# Substitutions in a minibinder against a YlxP-like protein

The target is a YlxP-like protein from Bhargavaea.

Target sequence: MIVAAECEFFLYDTHSLKEKRAILQRMLTRARQQFNVSIAETDHQDLWQRAGITLAAASSSGTVAEREIDRVLNFLMSHSGWEMTSSKKYHL

Starting binder sequence: DSVERRLRRALERIVELARRFGVRLDLEAMSDIRGAVVGLKHVVKRVTKDERVKRSMAEKFRRARSEEDVLEAAREVIAILEAEQ

Backbone model:
């Protein structure tokens, strides 16, 4: 069973793509290390104040997969340098 | 002038005015309704401490669904920026 999410963030205080990419690399690497998910930037790659992120979890239980997705979303939202502006979950 | 062109010009003005408050904006991040709303919210949060203004603008941002709604909000943000300088 697969649960996925697409989410968007607005980055308040970045001034370049280099600064944005450093934040994303740190956050996505930590998410991959701490959680059982696949995660990547999938939209707005050319914009320094916006990021689109997709993540997915697989489990024998849809409830377990969704819980892992929620834990990653909460982790991403804990970073004070950006705000989640939208999210959508998919149960596949 | 279309609503889209008027909105673009309003956002360009906001990017210019916001620099005076140390707020840098990526105009292209604000090219759709969602990006514009979020960028405008950021400006209001950074440039005023008046809670009545913040609540009024927060409601306007929450209700915004069209380019016309965003243009109205952008014009109010311009007024806020001009009043605060």
């Amino acid at each position: 069973m697969i649960v996925a999410a697409e989410c968007e963030f607005f980055l308040y205080d970045t001034h370049s793509l280099k600064e944005k990419r450093a934040i994303l690399q740190r956050m996505l690497t930590r998410a991959r290390q701490q959680f059982n998910v696949s995660i990547a930037e999938t939209d707005h790659q050319d914009l320094w104040q916006r990021a689109g992120i997709t993540l997915a979890a697989a489990s024998s239980s849809g409830t377990v997969a969704e819980r892992e997705i929620d834990r990653v979303l909460n982790f991403l939202m804990s970073h004070s340098g950006w705000e989640m502006t939208s999210s959508k979950k998919y149960h596949l | 002038d279309s609503v889209e062109r008027r909105l673009r010009r309003a956002l360009e003005r906001i990017v210019e005015l916001a620099r005076r408050f140390g707020v840098r904006l990526d105009l292209e991040a604000m090219s759709d309704i969602r990006g514009a709303v979020v960028g405008l919210k950021h400006v209001v949060k950074r440039v005023t401490k008046d809670e009545r203004v913040k609540r009024s603008m927060a409601e306007k941002f929450r209700r915004a669904r069209s380019e016309e709604d965003v243009l109205e909000a952008a014009r109010e943000v311009i007024a806020i920026l001009e009043a605060e300088q």

Every structure and binding outcome described here is computed rather than measured.

## D26N/A29L

Judged against the starting design, the first parent, this candidate's predicted hold on the target is far looser. In the parent, binder loop residue Asp26 hydrogen-bonds to the target's Trp48 and Gln49, while Ala29 in helix 2 nestles against target Gln49 and Arg50. The candidate cannot be placed reliably, and either the lost charge or the added bulk could be responsible.

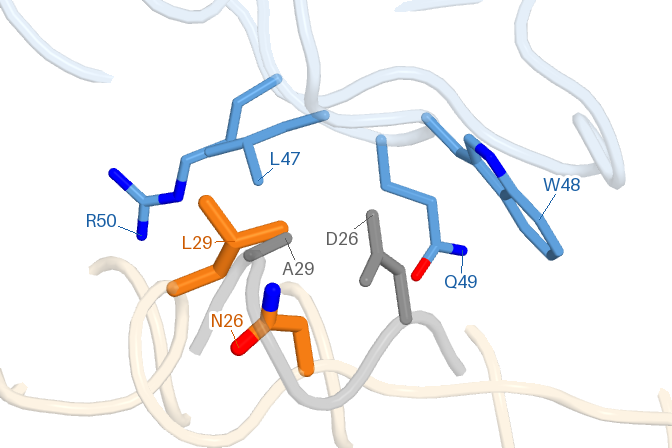
D26N and A29L near target Leu47, Trp48, Gln49 and Arg50, with old side chains gray, new ones orange and target residues blue. Each close-up shows one of several predicted models, with close polar atoms joined by dashes; the text counts only contacts that most of the models share.

## L25K/D26E

L25K/D26E is expected to weaken binding greatly. Binder Leu25, in the same loop as Asp26, only grazes target Trp48 and Gln49. Charging one position and lengthening its neighbor leaves no dependable binding mode, so the two effects cannot be separated.

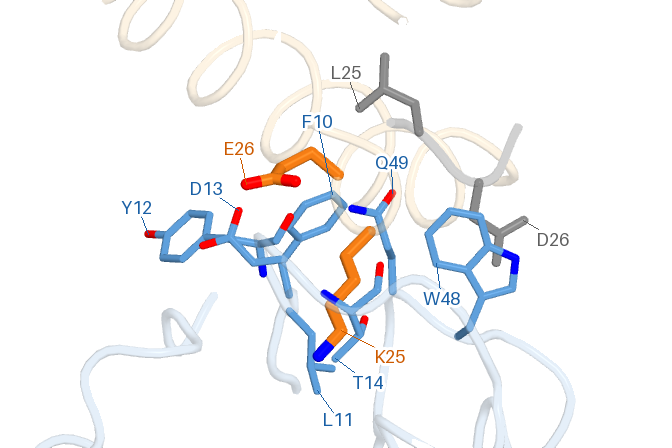
L25K/D26E laid onto the parent's pose, near target Phe10 to Thr14, Trp48 and Gln49.

## G39Y/R46Y

With G39Y/R46Y installed, the design is predicted to be a much inferior binder. In the parent's helix 3, Gly39 lies just within reach of target Phe10, and Arg46 forms a salt bridge with target Asp13. The candidate's docking is uncertain, perhaps because one tyrosine crowds the interface or the other removes the charge pair.

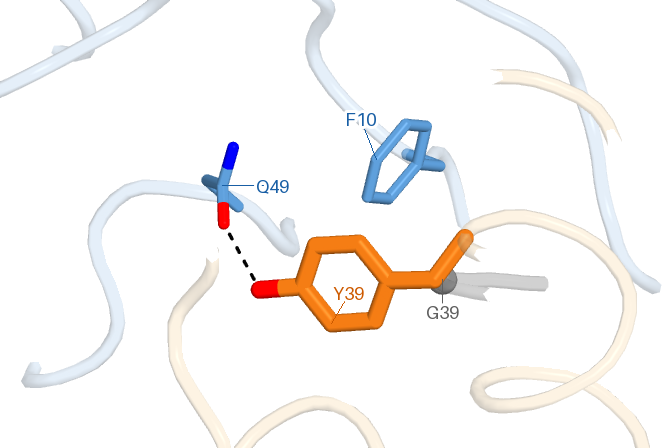
G39Y with target Phe10 and Gln49.

## E28V

The E28V candidate is modelled as a weaker binder than its parent. Binder Glu28 in helix 2 merely brushes target Leu47, yet with valine the complex is no longer well defined. So light a contact does not explain the loss.

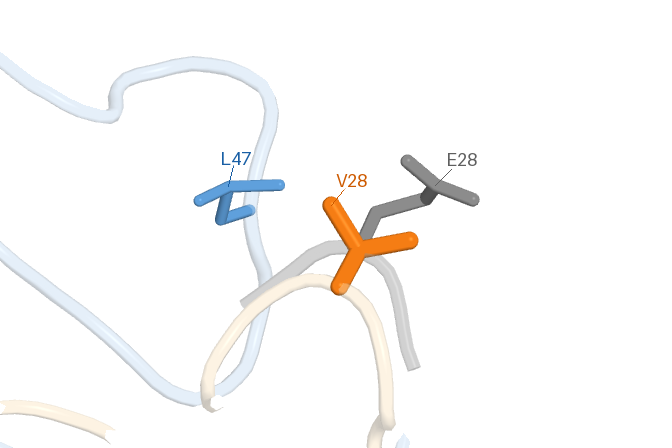
E28V with target Leu47.

## G39S/K41V

Predicted binding under G39S/K41V is preserved, and the parent stays. Binder Ser39 skims target Phe10 as glycine did. Val41, also in helix 3, gives up the salt bridge from Lys41 to target Glu83, and binder Ala29 and Arg34 lose their packing with target Gln49 and Ser86, respectively. That bridge appears dispensable, at least alongside Ser39.

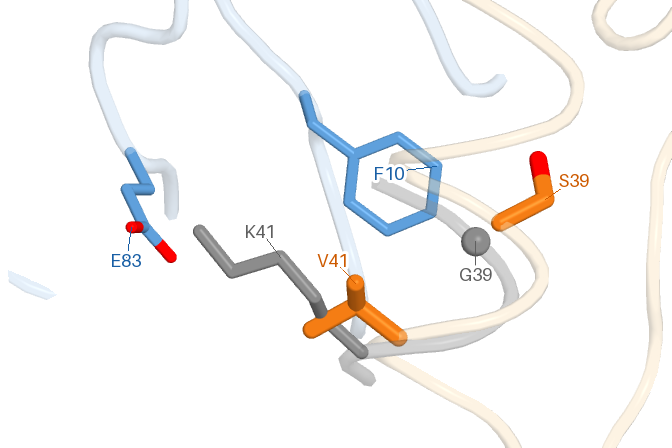
G39S/K41V with target Phe10 and Glu83.

## D32A

Relative to the parent, the D32A candidate's computed grip is far looser. Binder Asp32, in the loop before helix 3, forms a salt bridge with target Arg50. Alanine cannot, and the model finds no convincing placement, suggesting that this charge pair helps anchor the binder.

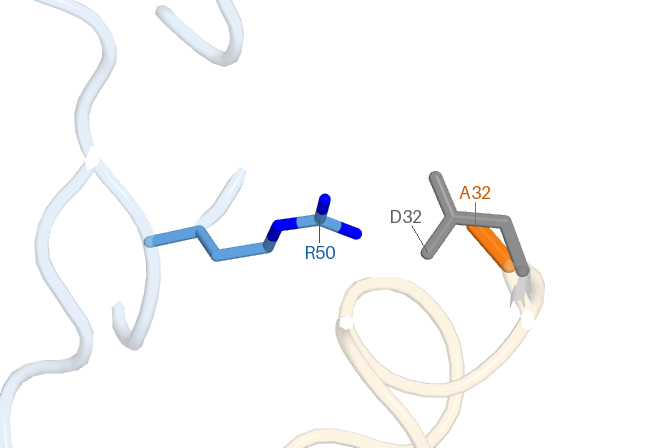
D32A laid onto the parent's pose, with target Arg50.

## R24H/R34K

R24H/R34K is expected to leave binding about as it is, and is not kept. In the binder's loop, His24 retains Arg24's contact with target His15 and its backbone hydrogen bond to target Gln49. In helix 3, Arg34 leaned on target Ser86. Lys34 adds a hydrogen bond there, contact with Thr85 and a salt bridge to Glu8, but approaches the target's positive Arg50. Repulsion may cancel the gains.

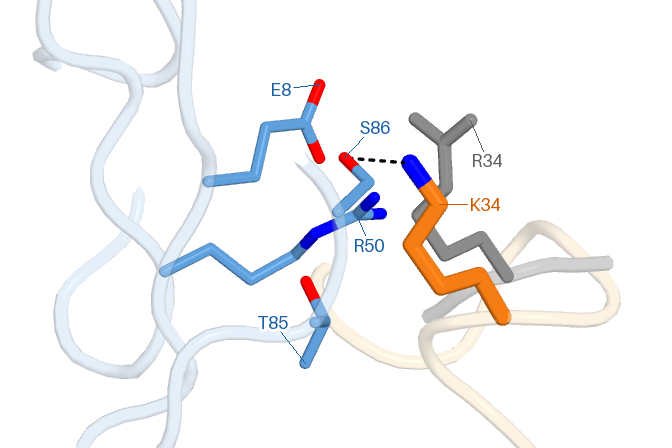
R34K with target Glu8, Arg50, Thr85 and Ser86.

## A29Y

With A29Y installed, the model predicts a markedly inferior binder. Binder Ala29 sits close enough to the target to hydrogen-bond to Arg50 through its backbone. Tyrosine leaves the pose unresolved, probably because a ring cannot fit where a methyl group did.

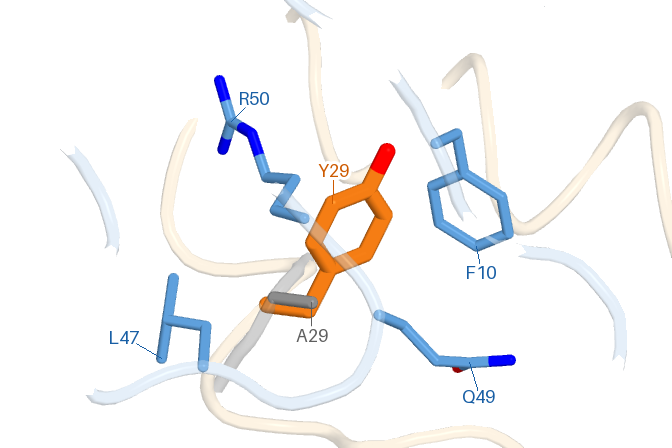
A29Y laid onto the parent's pose, with target Phe10, Leu47, Gln49 and Arg50.

## D26E/K41R

The D26E/K41R candidate is predicted to be the stronger binder and becomes the parent. Binder Glu26 keeps aspartate's interactions with target Trp48 and Gln49, and its longer side chain adds contact with Leu47 and a hydrogen bond to the Gln49 backbone. Binder Arg41 maintains the salt bridge to target Glu83. The new contacts point toward Glu26, but this pair alone cannot assign credit. It does make Lys25 the likelier culprit in L25K/D26E.

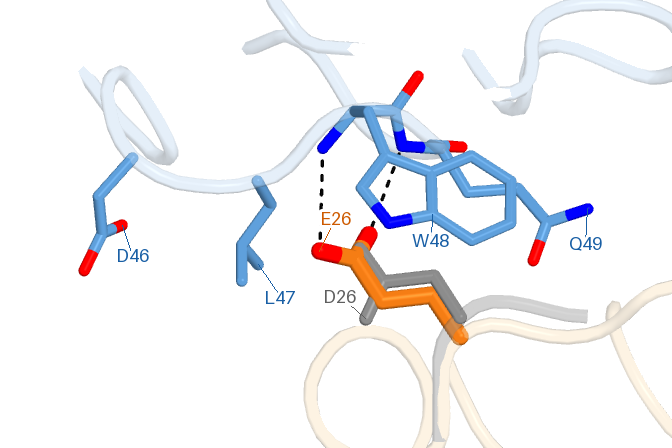
D26E with target Asp46, Leu47, Trp48 and Gln49.

## E72A

Modelled binding under E72A is essentially unchanged. Binder position 72, in helix 5, makes no lasting contact with the target as either glutamate or alanine. The parent keeps Glu72.

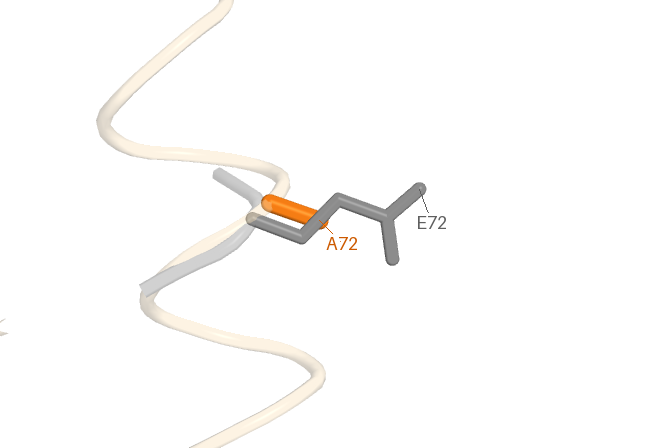
E72A, with no target residue close enough to draw.

## V38I/G39K

Judged against the parent, this candidate's predicted hold is much looser. Binder Val38 in helix 3 rests against target Phe10 and Thr85, with Gly39 beside it. Both substitutions add bulk near Phe10, and no trustworthy complex emerges. Crowding is plausible, though either residue could cause it.

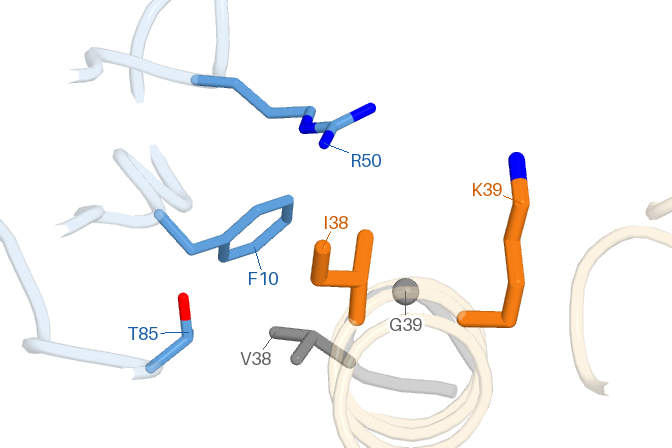
V38I/G39K with target Phe10, Arg50 and Thr85.

## R34P

R34P is expected to improve binding, and it joins D26E/K41R in the new parent. Where binder Arg34 touched target Ser86, Pro34 rests on Thr85. Binder Ala29 also gains contact with target Phe10, and Val38 with target Glu83. Proline often suits the first turn of a helix and may steady helix 3 here. It also removes a positive charge near target Arg50, which lysine did not.

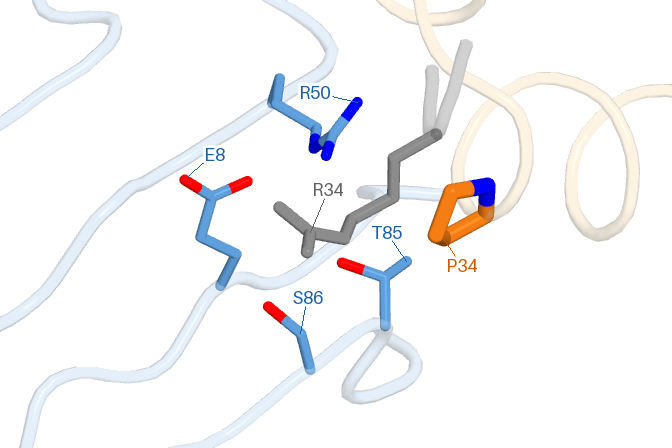
R34P with target Glu8, Arg50, Thr85 and Ser86.

## F21H/S56R

With F21H/S56R installed, the design is predicted to be an equivalent binder, so the parent stands. Binder positions 21 in helix 1 and 56 in helix 4 have no persistent target contacts before or after, consistent with the neutral result.

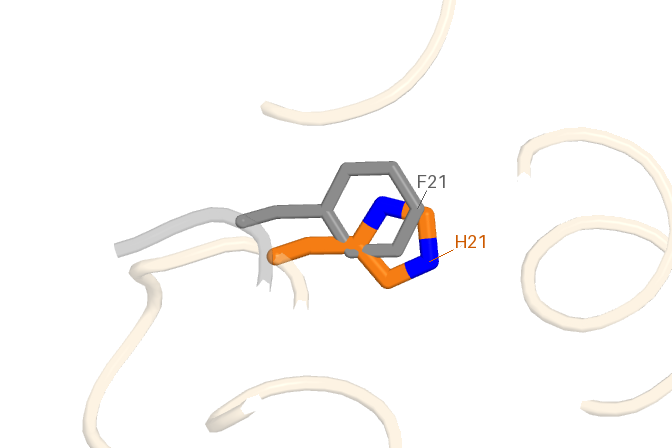
F21H, with no target residue close enough to draw.

## E26K/V38I

The E26K/V38I candidate is computed to be by far the weaker binder. Lysine replaces the carboxylate that binder Glu26 offers to the target's Trp48 and Gln49 with a group unable to accept hydrogen bonds. Isoleucine enlarges binder Val38 against target Phe10, Glu83 and Thr85. Either could explain why the candidate has no settled position on the target.

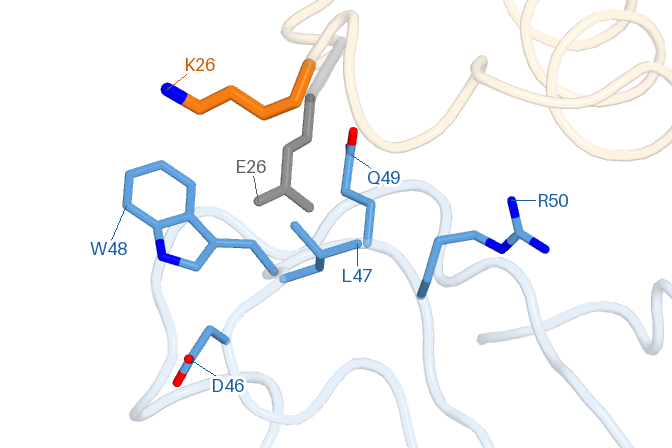
E26K with target Asp46 to Arg50.

## E28F

Predicted binding under E28F is impaired. Binder Phe28 lies against target Leu47, which glutamate hardly reached, so the contacts do not account for the decline. Valine also fared poorly, hinting that this helix 2 position prefers a polar or charged residue.

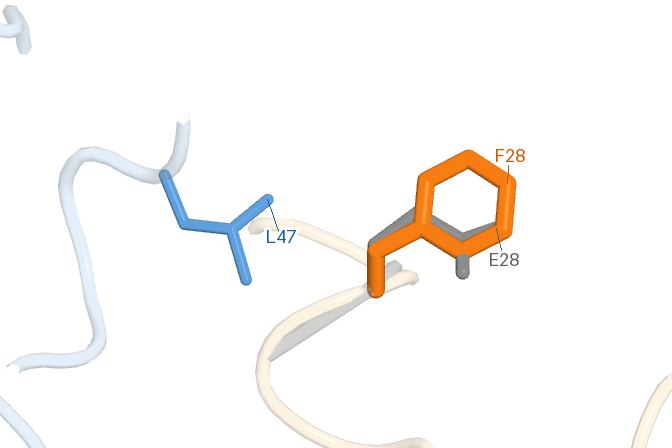
E28F with target Leu47.

## E26V

Against the parent, the E26V candidate's modelled hold is far looser. Binder Val26 still touches target Trp48 and Gln49 and keeps its own backbone hydrogen bond to Gln49. However, the side-chain hydrogen bonds and the reach to target Leu47 disappear, and a new contact between binder Ala29 and target Arg50 does not compensate. Position 26 appears to need hydrogen-bond acceptors as well as shape.

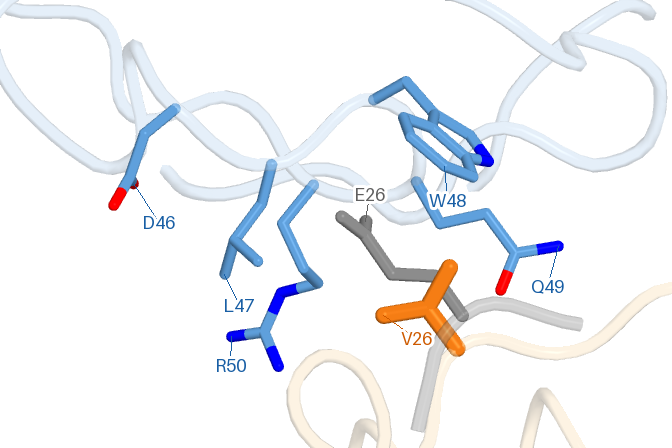
E26V with target Asp46 to Arg50.

## D32L

D32L is expected to weaken binding. Leucine removes binder Asp32's unfavorable proximity to target Glu8, but also its salt bridge to target Arg50, which Leu32 only grazes. Arg50 gains hydrogen bonds to binder Ser31 and the Glu28 backbone while losing the one to Ala29. This rearrangement may be why leucine costs less than alanine did, although the parents differ.

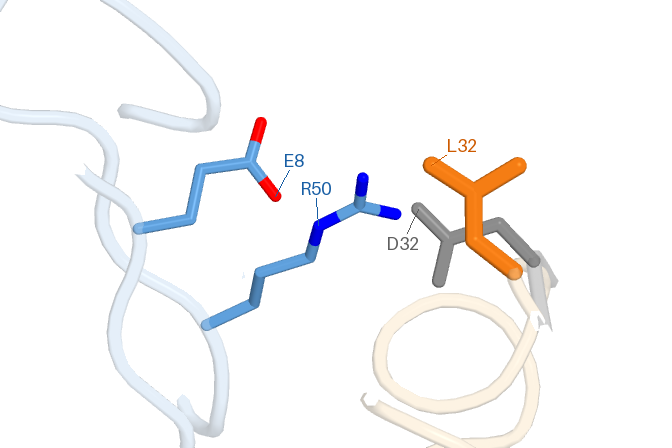
D32L with target Glu8 and Arg50.

## A29Q

With A29Q installed, the prediction is for a greatly inferior binder. Binder Ala29 fits against target Phe10 and Gln49, and glutamine leaves the docking in doubt. Since a flexible polar side chain fares as badly as tyrosine, size is the likely limit, which would also fit D26N/A29L.

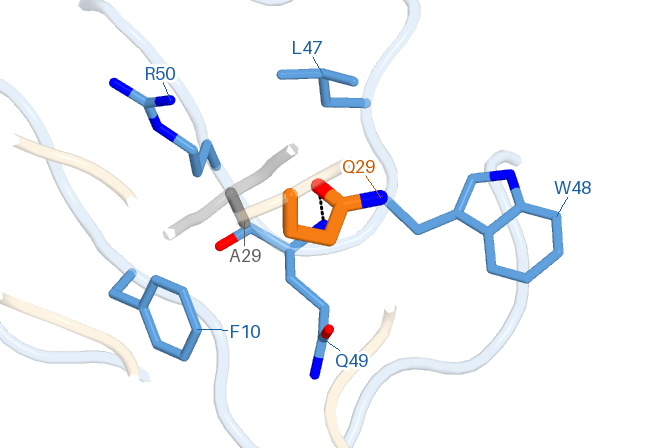
A29Q with target Phe10 and Leu47 to Arg50.

## E26D

The E26D candidate is predicted to be weaker than its parent. Binder Asp26 still hydrogen-bonds to the backbone of target Trp48 and Gln49, but loses contact with Leu47 and, in this background, the hydrogen bond to the Trp48 side chain. New contacts from binder Arg24 to target Trp48 and binder Met30 to target Phe10 do not make up the difference. This reversion isolates position 26 and suggests that glutamate's extra reach matters.

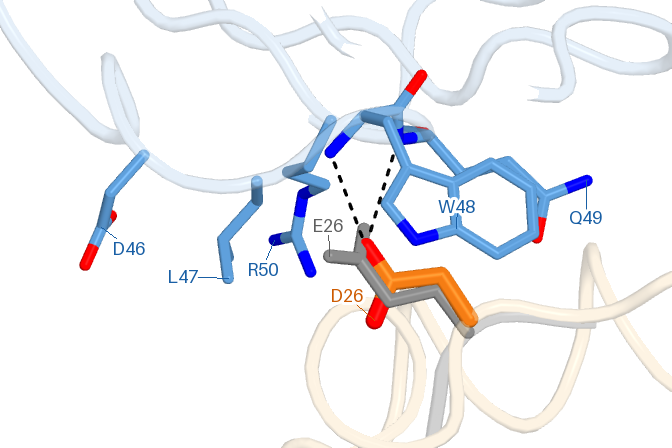
E26D with target Asp46 to Arg50.

## The final design

The best design carries D26E/R34P/K41R. It is predicted to bind far better than the starting design, with a confidently modelled interface.

Final binder sequence: DSVERRLRRALERIVELARRFGVRLELEAMSDIPGAVVGLRHVVKRVTKDERVKRSMAEKFRRARSEEDVLEAAREVIAILEAEQ

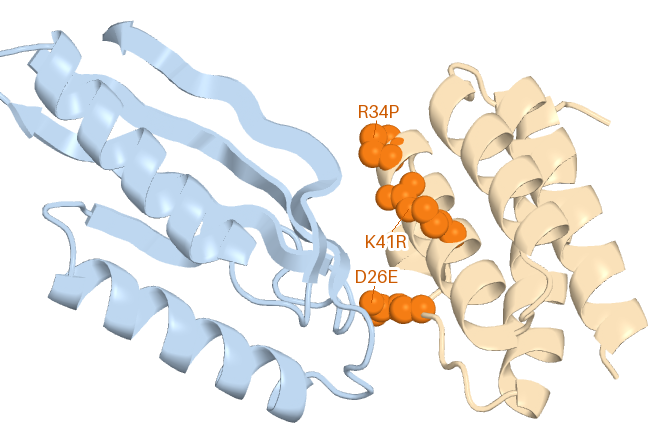
The final complex, with the target pale blue, the binder pale orange and side chains that differ from the start as orange spheres.

## What the predictions favor

Around the target's Leu47 to Arg50, the predictions favor two acidic binder residues with a small one between them. Position 26 does best with glutamate, which hydrogen-bonds to Trp48 and Gln49 while reaching Leu47. Aspartate is second best, and valine is far poorer. Position 29 favors alanine, tucked against Phe10 and Gln49, and position 32 favors aspartate paired with Arg50.

In binder helix 3, the predictions favor proline at 34 against target Thr85. Val38 covers target Phe10, Glu83 and Thr85, and is best left alone: both candidates with isoleucine fare badly, though each has a second substitution. Likewise, position 39 accepts glycine or serine, while larger residues appear only in poorly performing pairs.

Binder His42 meets target Tyr12, and Arg46 pairs with target Asp13, but neither is tested alone. The charge pair between binder position 41 and target Glu83 seems less essential, and binder position 24 accepts arginine or histidine beside target His15. The substitutions tried away from the interface make little predicted difference.

The clearest things to avoid in the binder are bulk at 29, loss of the carboxylate at 26 or 32, and hydrophobic residues at 28, even when they add a contact.